Mutating a minibinder against Gar1

The site on Gar1, an H/ACA RNA-protein complex protein from the archaeal TACK group, poses a mixed chemical problem. Its strands offer mostly greasy side chains and an aspartate, while its loops present prolines, serines and exposed backbone. A binder must cover the nonpolar surface without leaving polar groups unpaired.

Target sequence: MSPRLVFNWVIVAILRRIGKILSAVPSGHFLASAEHVPKLGTLLFSSSGKELGRVEDVLGPVSSPFLLVRPHSNSVLPGAQLFVKRGRASERRNKIG

Starting 66-residue binder: MDFQKLSVDELEVIMYAIFDEFERRGRPMYNKEKIIEIGERAKNEGDPDSLELLKVLLAKMYEMLQ

Predicted starting complex, target first:
């Protein structure tokens, strides 16, 4: 297993891919496709973990939804993948200890 | 179709045609009201950012219908 594949696997373990950037649009927004629709206000990250922006709206066909994203970075590239941070399990039913 | 060359009035007509076609195909759509609002800002306020967003959005939805 190459070192780059191991590095990418660690990144995937803390981030979940939810879509990709389609277009940087004027007025400080960008349009993205979503494979998994996050809640409004969710922070979106690049594959390297850089914070890119926050979900402002969900638009378009339910079967192929778009996200309107308020950017937190000046560097937004069409085709780049979008990620959310993985949450910890919401319940702690098997407590340690 | 080259959405970048369309006027805001042409885009408005096409927007409603796209909405009707998704409905005819039984494909529900999130937040049509927001898309209409974007179009109204482009038309009534002359907002160039809203106009560009509308062009991109409609082009993508149109591609899905081909």
């Amino acid at each position: 297993m190459s070192p780059r594949l191991v590095f990418n696997w660690v990144i995937v373990a803390i981030l979940r891919r939810i879509g990709k950037i389609l277009s940087a649009v004027p007025s400080g927004h960008f349009l993205a496709s979503a494979e998994h629709v996050p809640k409004l206000g969710t922070l979106l990250f690049s594959s390297s973990g850089k914070e890119l922006g926050r979900v402002e709206d969900v638009l378009g066909p339910v079967s192929s939804p778009f996200l309107l994203v308020r950017p937190h970075s000046n560097s937004v590239l069409p085709g780049a993948q979008l990620f959310v941070k993985r949450g910890r399990a919401s319940e702690r039913r098997n407590k340690i200890g | 179709m080259d959405f970048q060359k369309l006027s805001v009035d042409e885009l408005e007509v096409i927007m409603y045609a796209i909405f009707d076609e998704f409905e005819r195909r039984g494909r529900p759509m999130y937040n049509k009201e927001k898309i209409i609002e974007i179009g109204e800002r482009a038309k009534n306020e002359g907002d160039p950012d809203s106009l560009e967003l509308l062009k991109v959005l409609l082009a993508k939805m149109y591609e899905m219908l081909q």

All structures and outcomes here were computed, and no statement about binding rests on an experiment. Each mutant was compared with the reference, the best design up to that point.

The first mutant was L53->I, in binder helix 3, where leucine lay against target V25 and L68. It scored above the starting design and became the reference. Isoleucine kept both partners, and binder D49 and V56 picked up target V25 and L31, although binder E52, M61 and M64 each lost a contact. Branching closer to the backbone may have seated the helix better on the strands.

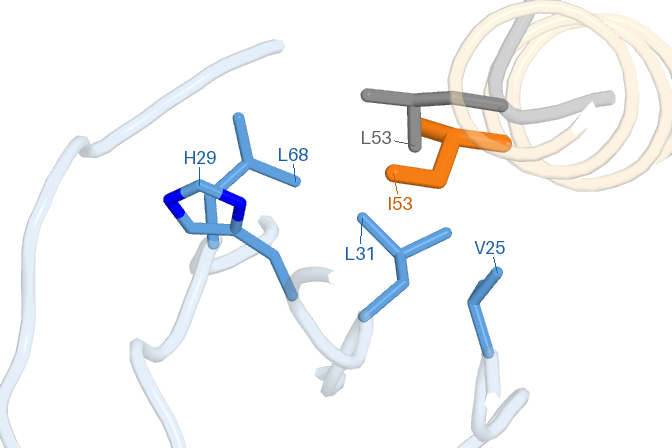
L53->I beside target V25, H29, L31 and L68, with the old side chain gray, the new one orange and target residues blue. Only one of the repeated predictions is pictured each time, with dashes for its possible hydrogen bonds; the discussion ignores those that don't recur across predictions.

P28->I altered the binder loop between helices 1 and 2, where proline touched target V62 and made a backbone hydrogen bond with it. The mutant scored below the reference. Isoleucine preserved both interactions, so the contacts do not explain the drop, though the rigid ring may have helped shape the loop.

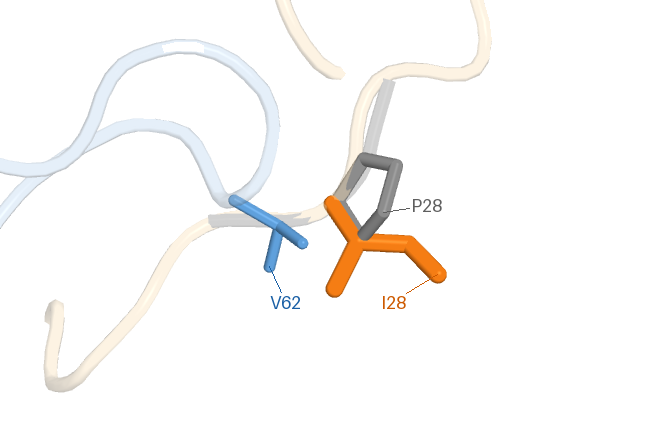
P28->I with target V62.

M29->A shortened the next loop residue, which rested on target G60. This scored far below the reference. Alanine made a backbone hydrogen bond with V62 but left G60, and binder R27, P28 and Y30 lost contacts with target S63, V62 and P65, respectively. Methionine probably both covered the glycine and positioned its own neighbors.

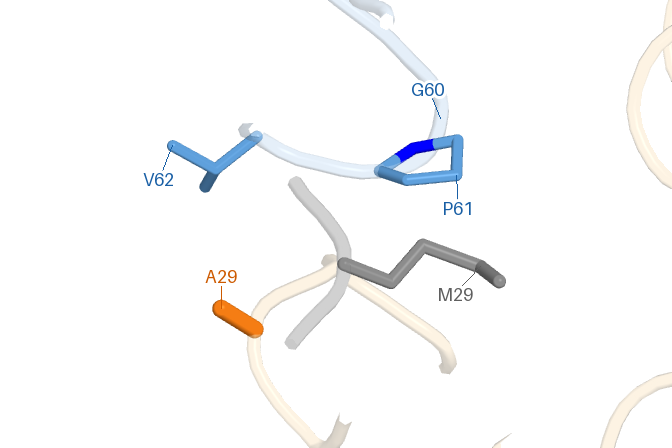
M29->A with target G60, P61 and V62.

L57->K put a charge in helix 3, where leucine met target F66. The result fell far below the reference. No reliable binding pose emerged, so new contacts could not be assigned. Burying an ammonium group at a hydrophobic site was a likely obstacle.

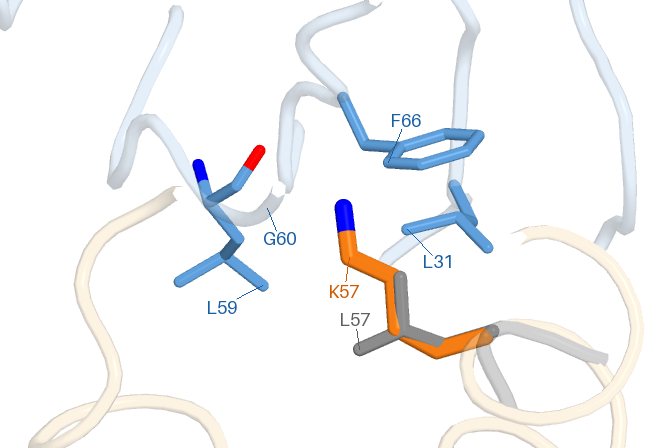
L57->K, laid onto the earlier design's pose, with target L31, L59, G60 and F66.

D49->E lengthened an acid in helix 3 that touched target V25 and hydrogen-bonded to S27 and the backbone of G28. It scored about level with the reference and was not kept. Glutamate touched V25, G28 and H29 and shifted its hydrogen bonds to H29, including its backbone. The new bonds may have compensated for the old in this background.

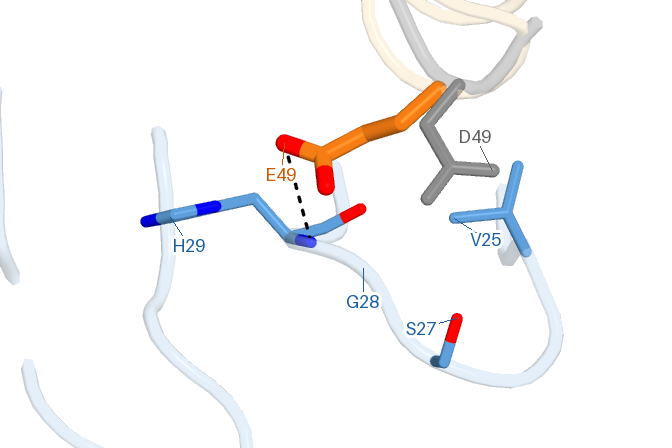
D49->E with target V25, S27, G28 and H29.

N31->W replaced a loop asparagine that hydrogen-bonded to target D57 and lay on L59. The score landed far below the reference. Tryptophan reached V37, V58 and L59 but lost the bond to D57. Extra nonpolar contact apparently could not repay the loss of a small polar residue beside that acid.

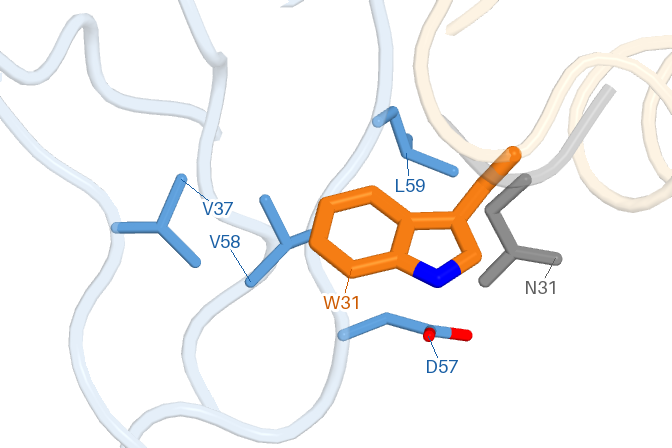
N31->W with target V37, D57, V58 and L59.

K60->P changed a helix 3 lysine that lay along target L22 and F66. This mutant scored above the reference and replaced it, so the reference now carried L53->I/K60->P. Proline touched only F66, and binder M64 moved from target F66 to P61. Proline usually strains a helix, but here a compact, uncharged ring may have suited the aromatic surface, or a bend may have improved the fit.

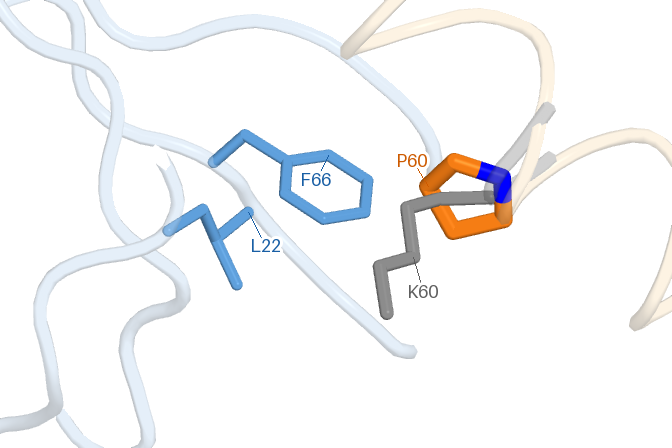
K60->P with target L22 and F66.

P48->L changed a helix 3 residue that only grazed target P26. The score was essentially unchanged, and proline stayed. Leucine made equally little contact, suggesting a peripheral position, and the loss of binder V56's contact with target S23 had no evident cost.

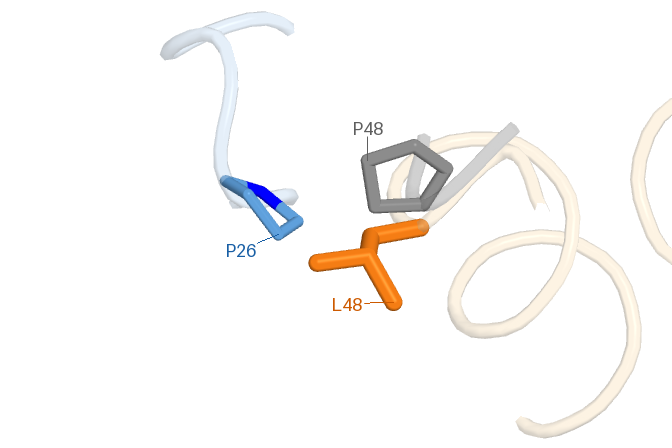
P48->L with target P26.

D49->Q swapped an amide for the aspartate, which in this reference touched target V25 and S27 and hydrogen-bonded to S27, including its backbone. It scored below the reference. Glutamine lay against V25 and G28 without hydrogen bonds, while binder I53 lost target L31 and binder L57 moved from L59 to L31. The longer side chain seemed poorly matched to the serine loop.

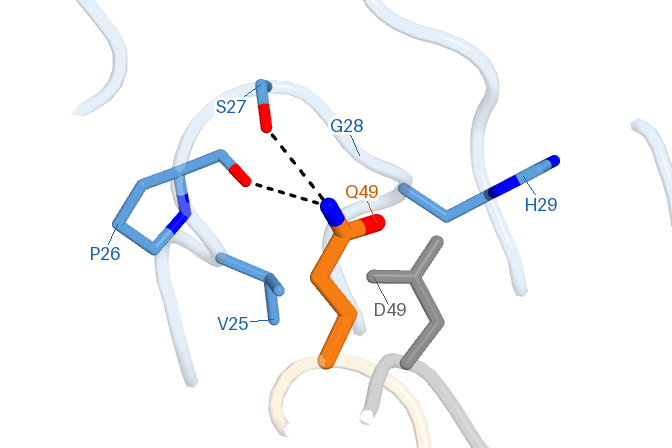
D49->Q with target V25, P26, S27, G28 and H29.

Y30->K replaced a loop tyrosine that spanned target V58, L59, V62 and P65 and made a backbone hydrogen bond with G60. The mutant came in far below the reference. Lysine retained the backbone bond but touched only V62. A slender, charged chain presumably could not cover this nonpolar patch as the broad ring had.

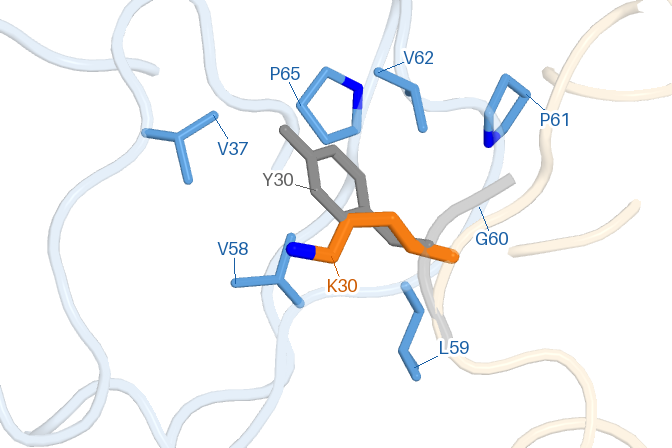
Y30->K with target V37, V58, L59, G60, P61, V62 and P65.

E52->Q neutralized a helix 3 glutamate resting on target V25. It scored on a par with the reference and was not adopted. Glutamine kept the contact, so the charge appeared to matter little.

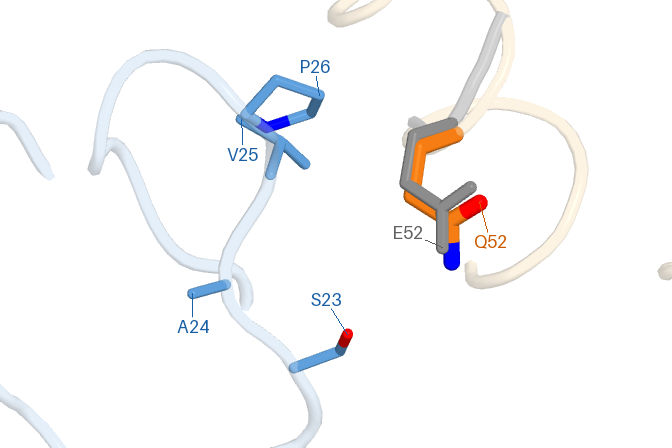
E52->Q with target S23, A24, V25 and P26.

D49->P placed a ring where aspartate touched target V25 and bonded to S27. This one scored far below the reference. Proline met V25 and P26 without any hydrogen bond, and binder L57 again traded target L59 for L31. Losing the polar link probably hurt, and proline may also have distorted the helix.

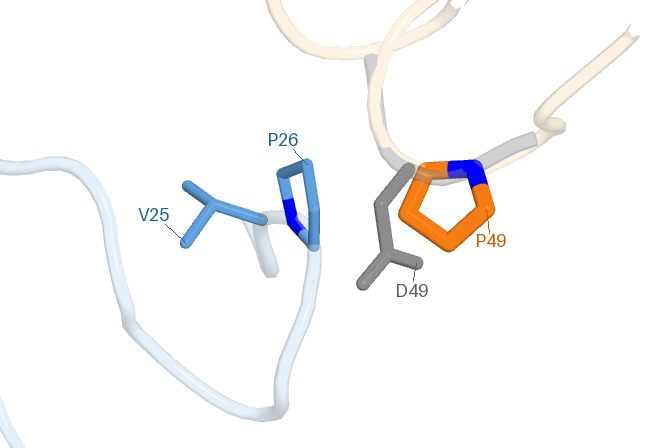
D49->P, with the old binder laid onto the new pose, beside target V25 and P26.

D49->E was tried again, now with P60 present and the aspartate touching target V25 and bonded to S27. This time the score was far below the reference. Glutamate held only a hydrogen bond to H29, without its earlier packing on V25, G28 and H29, and binder I53 lost target L31. P60 may have set the helix so that a longer acid no longer fitted. A mutation tolerated in one background can be costly in another.

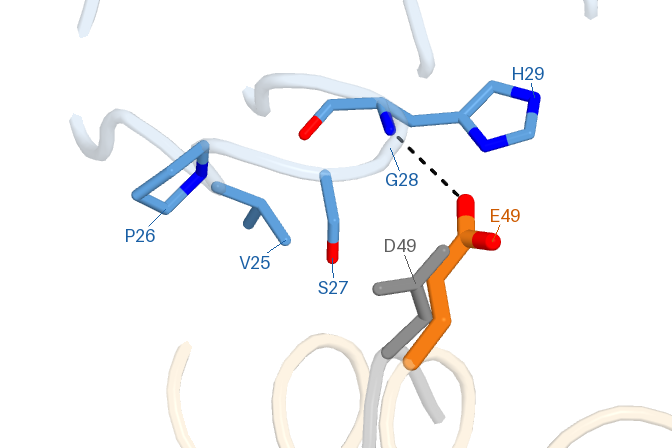
D49->E with target V25, P26, S27, G28 and H29.

E23->D shortened a helix 1 acid that had no consistent contact with the target. The score hardly moved, and glutamate was retained. Aspartate likewise found no regular partner, as expected away from the interface.

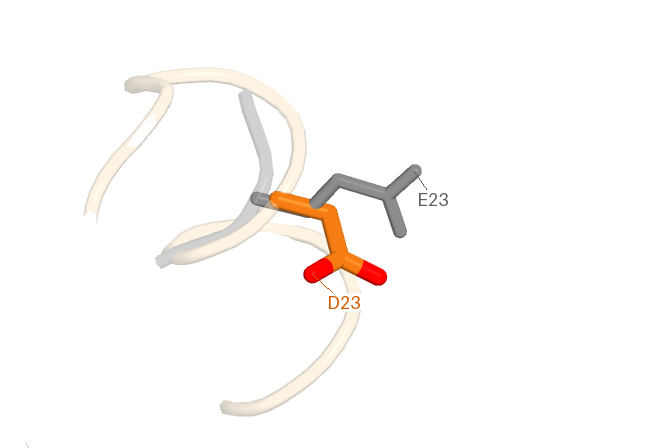
E23->D, with no target residue close enough to draw.

E52->R reversed the charge of the binder residue lying on target V25. It scored about even with the reference, which stood. Arginine kept V25 and also reached P26, but neither the added contact nor the positive charge brought a clear benefit.

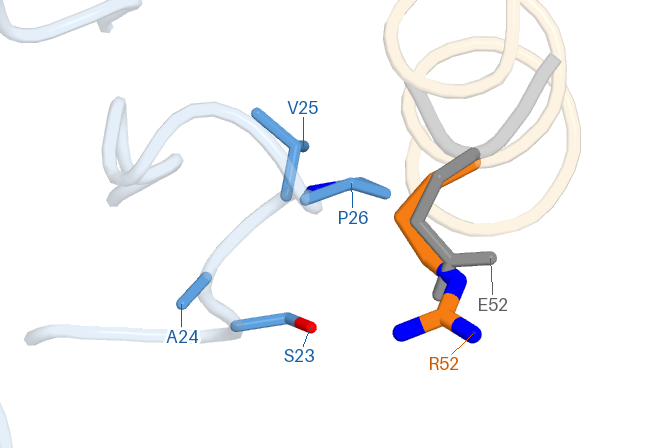
E52->R with target S23, A24, V25 and P26.

E52->A trimmed that same glutamate on target V25 to a methyl group. It scored neither clearly above nor below the reference and was not carried forward. Even alanine touched V25, suggesting that the part nearest the backbone supplied whatever this position contributed.

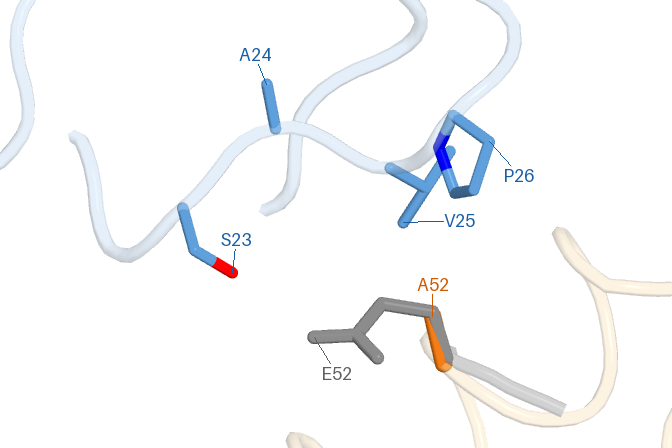
E52->A with target S23, A24, V25 and P26.

D49->W set a bulky aromatic in place of the aspartate that touched target V25 and bonded to S27. The mutant scored below the reference. Tryptophan covered V25, G28 and H29 and bonded to the H29 backbone, but the S27 bonds vanished. Binder E52, I53 and L57 lost target V25, L31 and L59, respectively, with L57 gaining L31. The ring's bulk may have nudged helix 3 out of place.

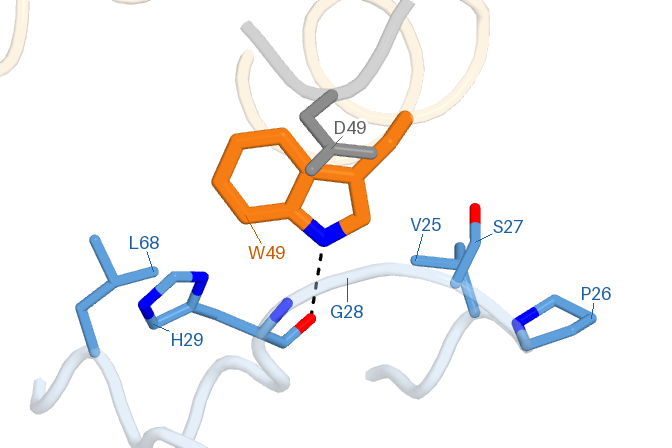
D49->W with target V25, P26, S27, G28, H29 and L68.

The best design overall was L53->I/K60->P, which scored far above the start and had a confidently predicted interface.

Final sequence: MDFQKLSVDELEVIMYAIFDEFERRGRPMYNKEKIIEIGERAKNEGDPDSLEILKVLLAPMYEMLQ

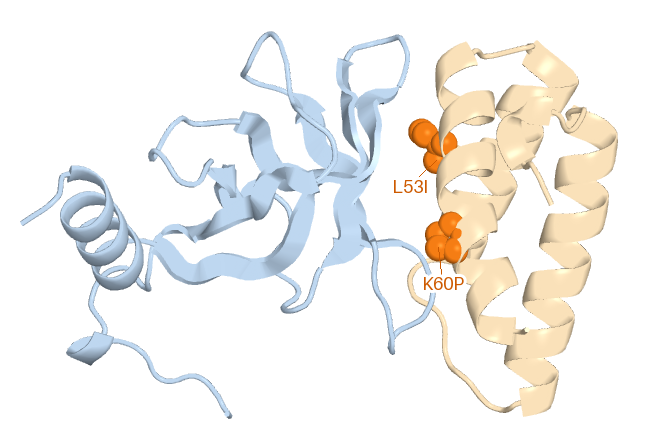
The whole final complex, with the target pale blue, the binder pale orange and the side chains changed from the start as orange spheres.

The predictions favored a binder that held Gar1 with a loop and a helix. In the binder loop, P28 and Y30 paired with the backbone of target V62 and G60, but those bonds alone were not enough. The preferred side chains were proline at 28, a long nonpolar residue at 29, a broad aromatic at 30 and a small polar residue at 31. Binder K34 made a salt bridge with target D57, although it was never varied.

Along binder helix 3, the predictions favored isoleucine at 53 against target L31 and L68, a hydrophobic residue at 57 against L59 and F66, and proline over lysine at 60 against F66. With P60 present, the short aspartate at 49, bonded to target S27, outscored every replacement tried. Binder positions 23, 48 and 52 tolerated the changes tested. The changes they disfavored were lysine on the nonpolar patches at 30 and 57, truncation at 29, and tryptophan at 31 or 49, where added bulk came at the expense of existing hydrogen bonds.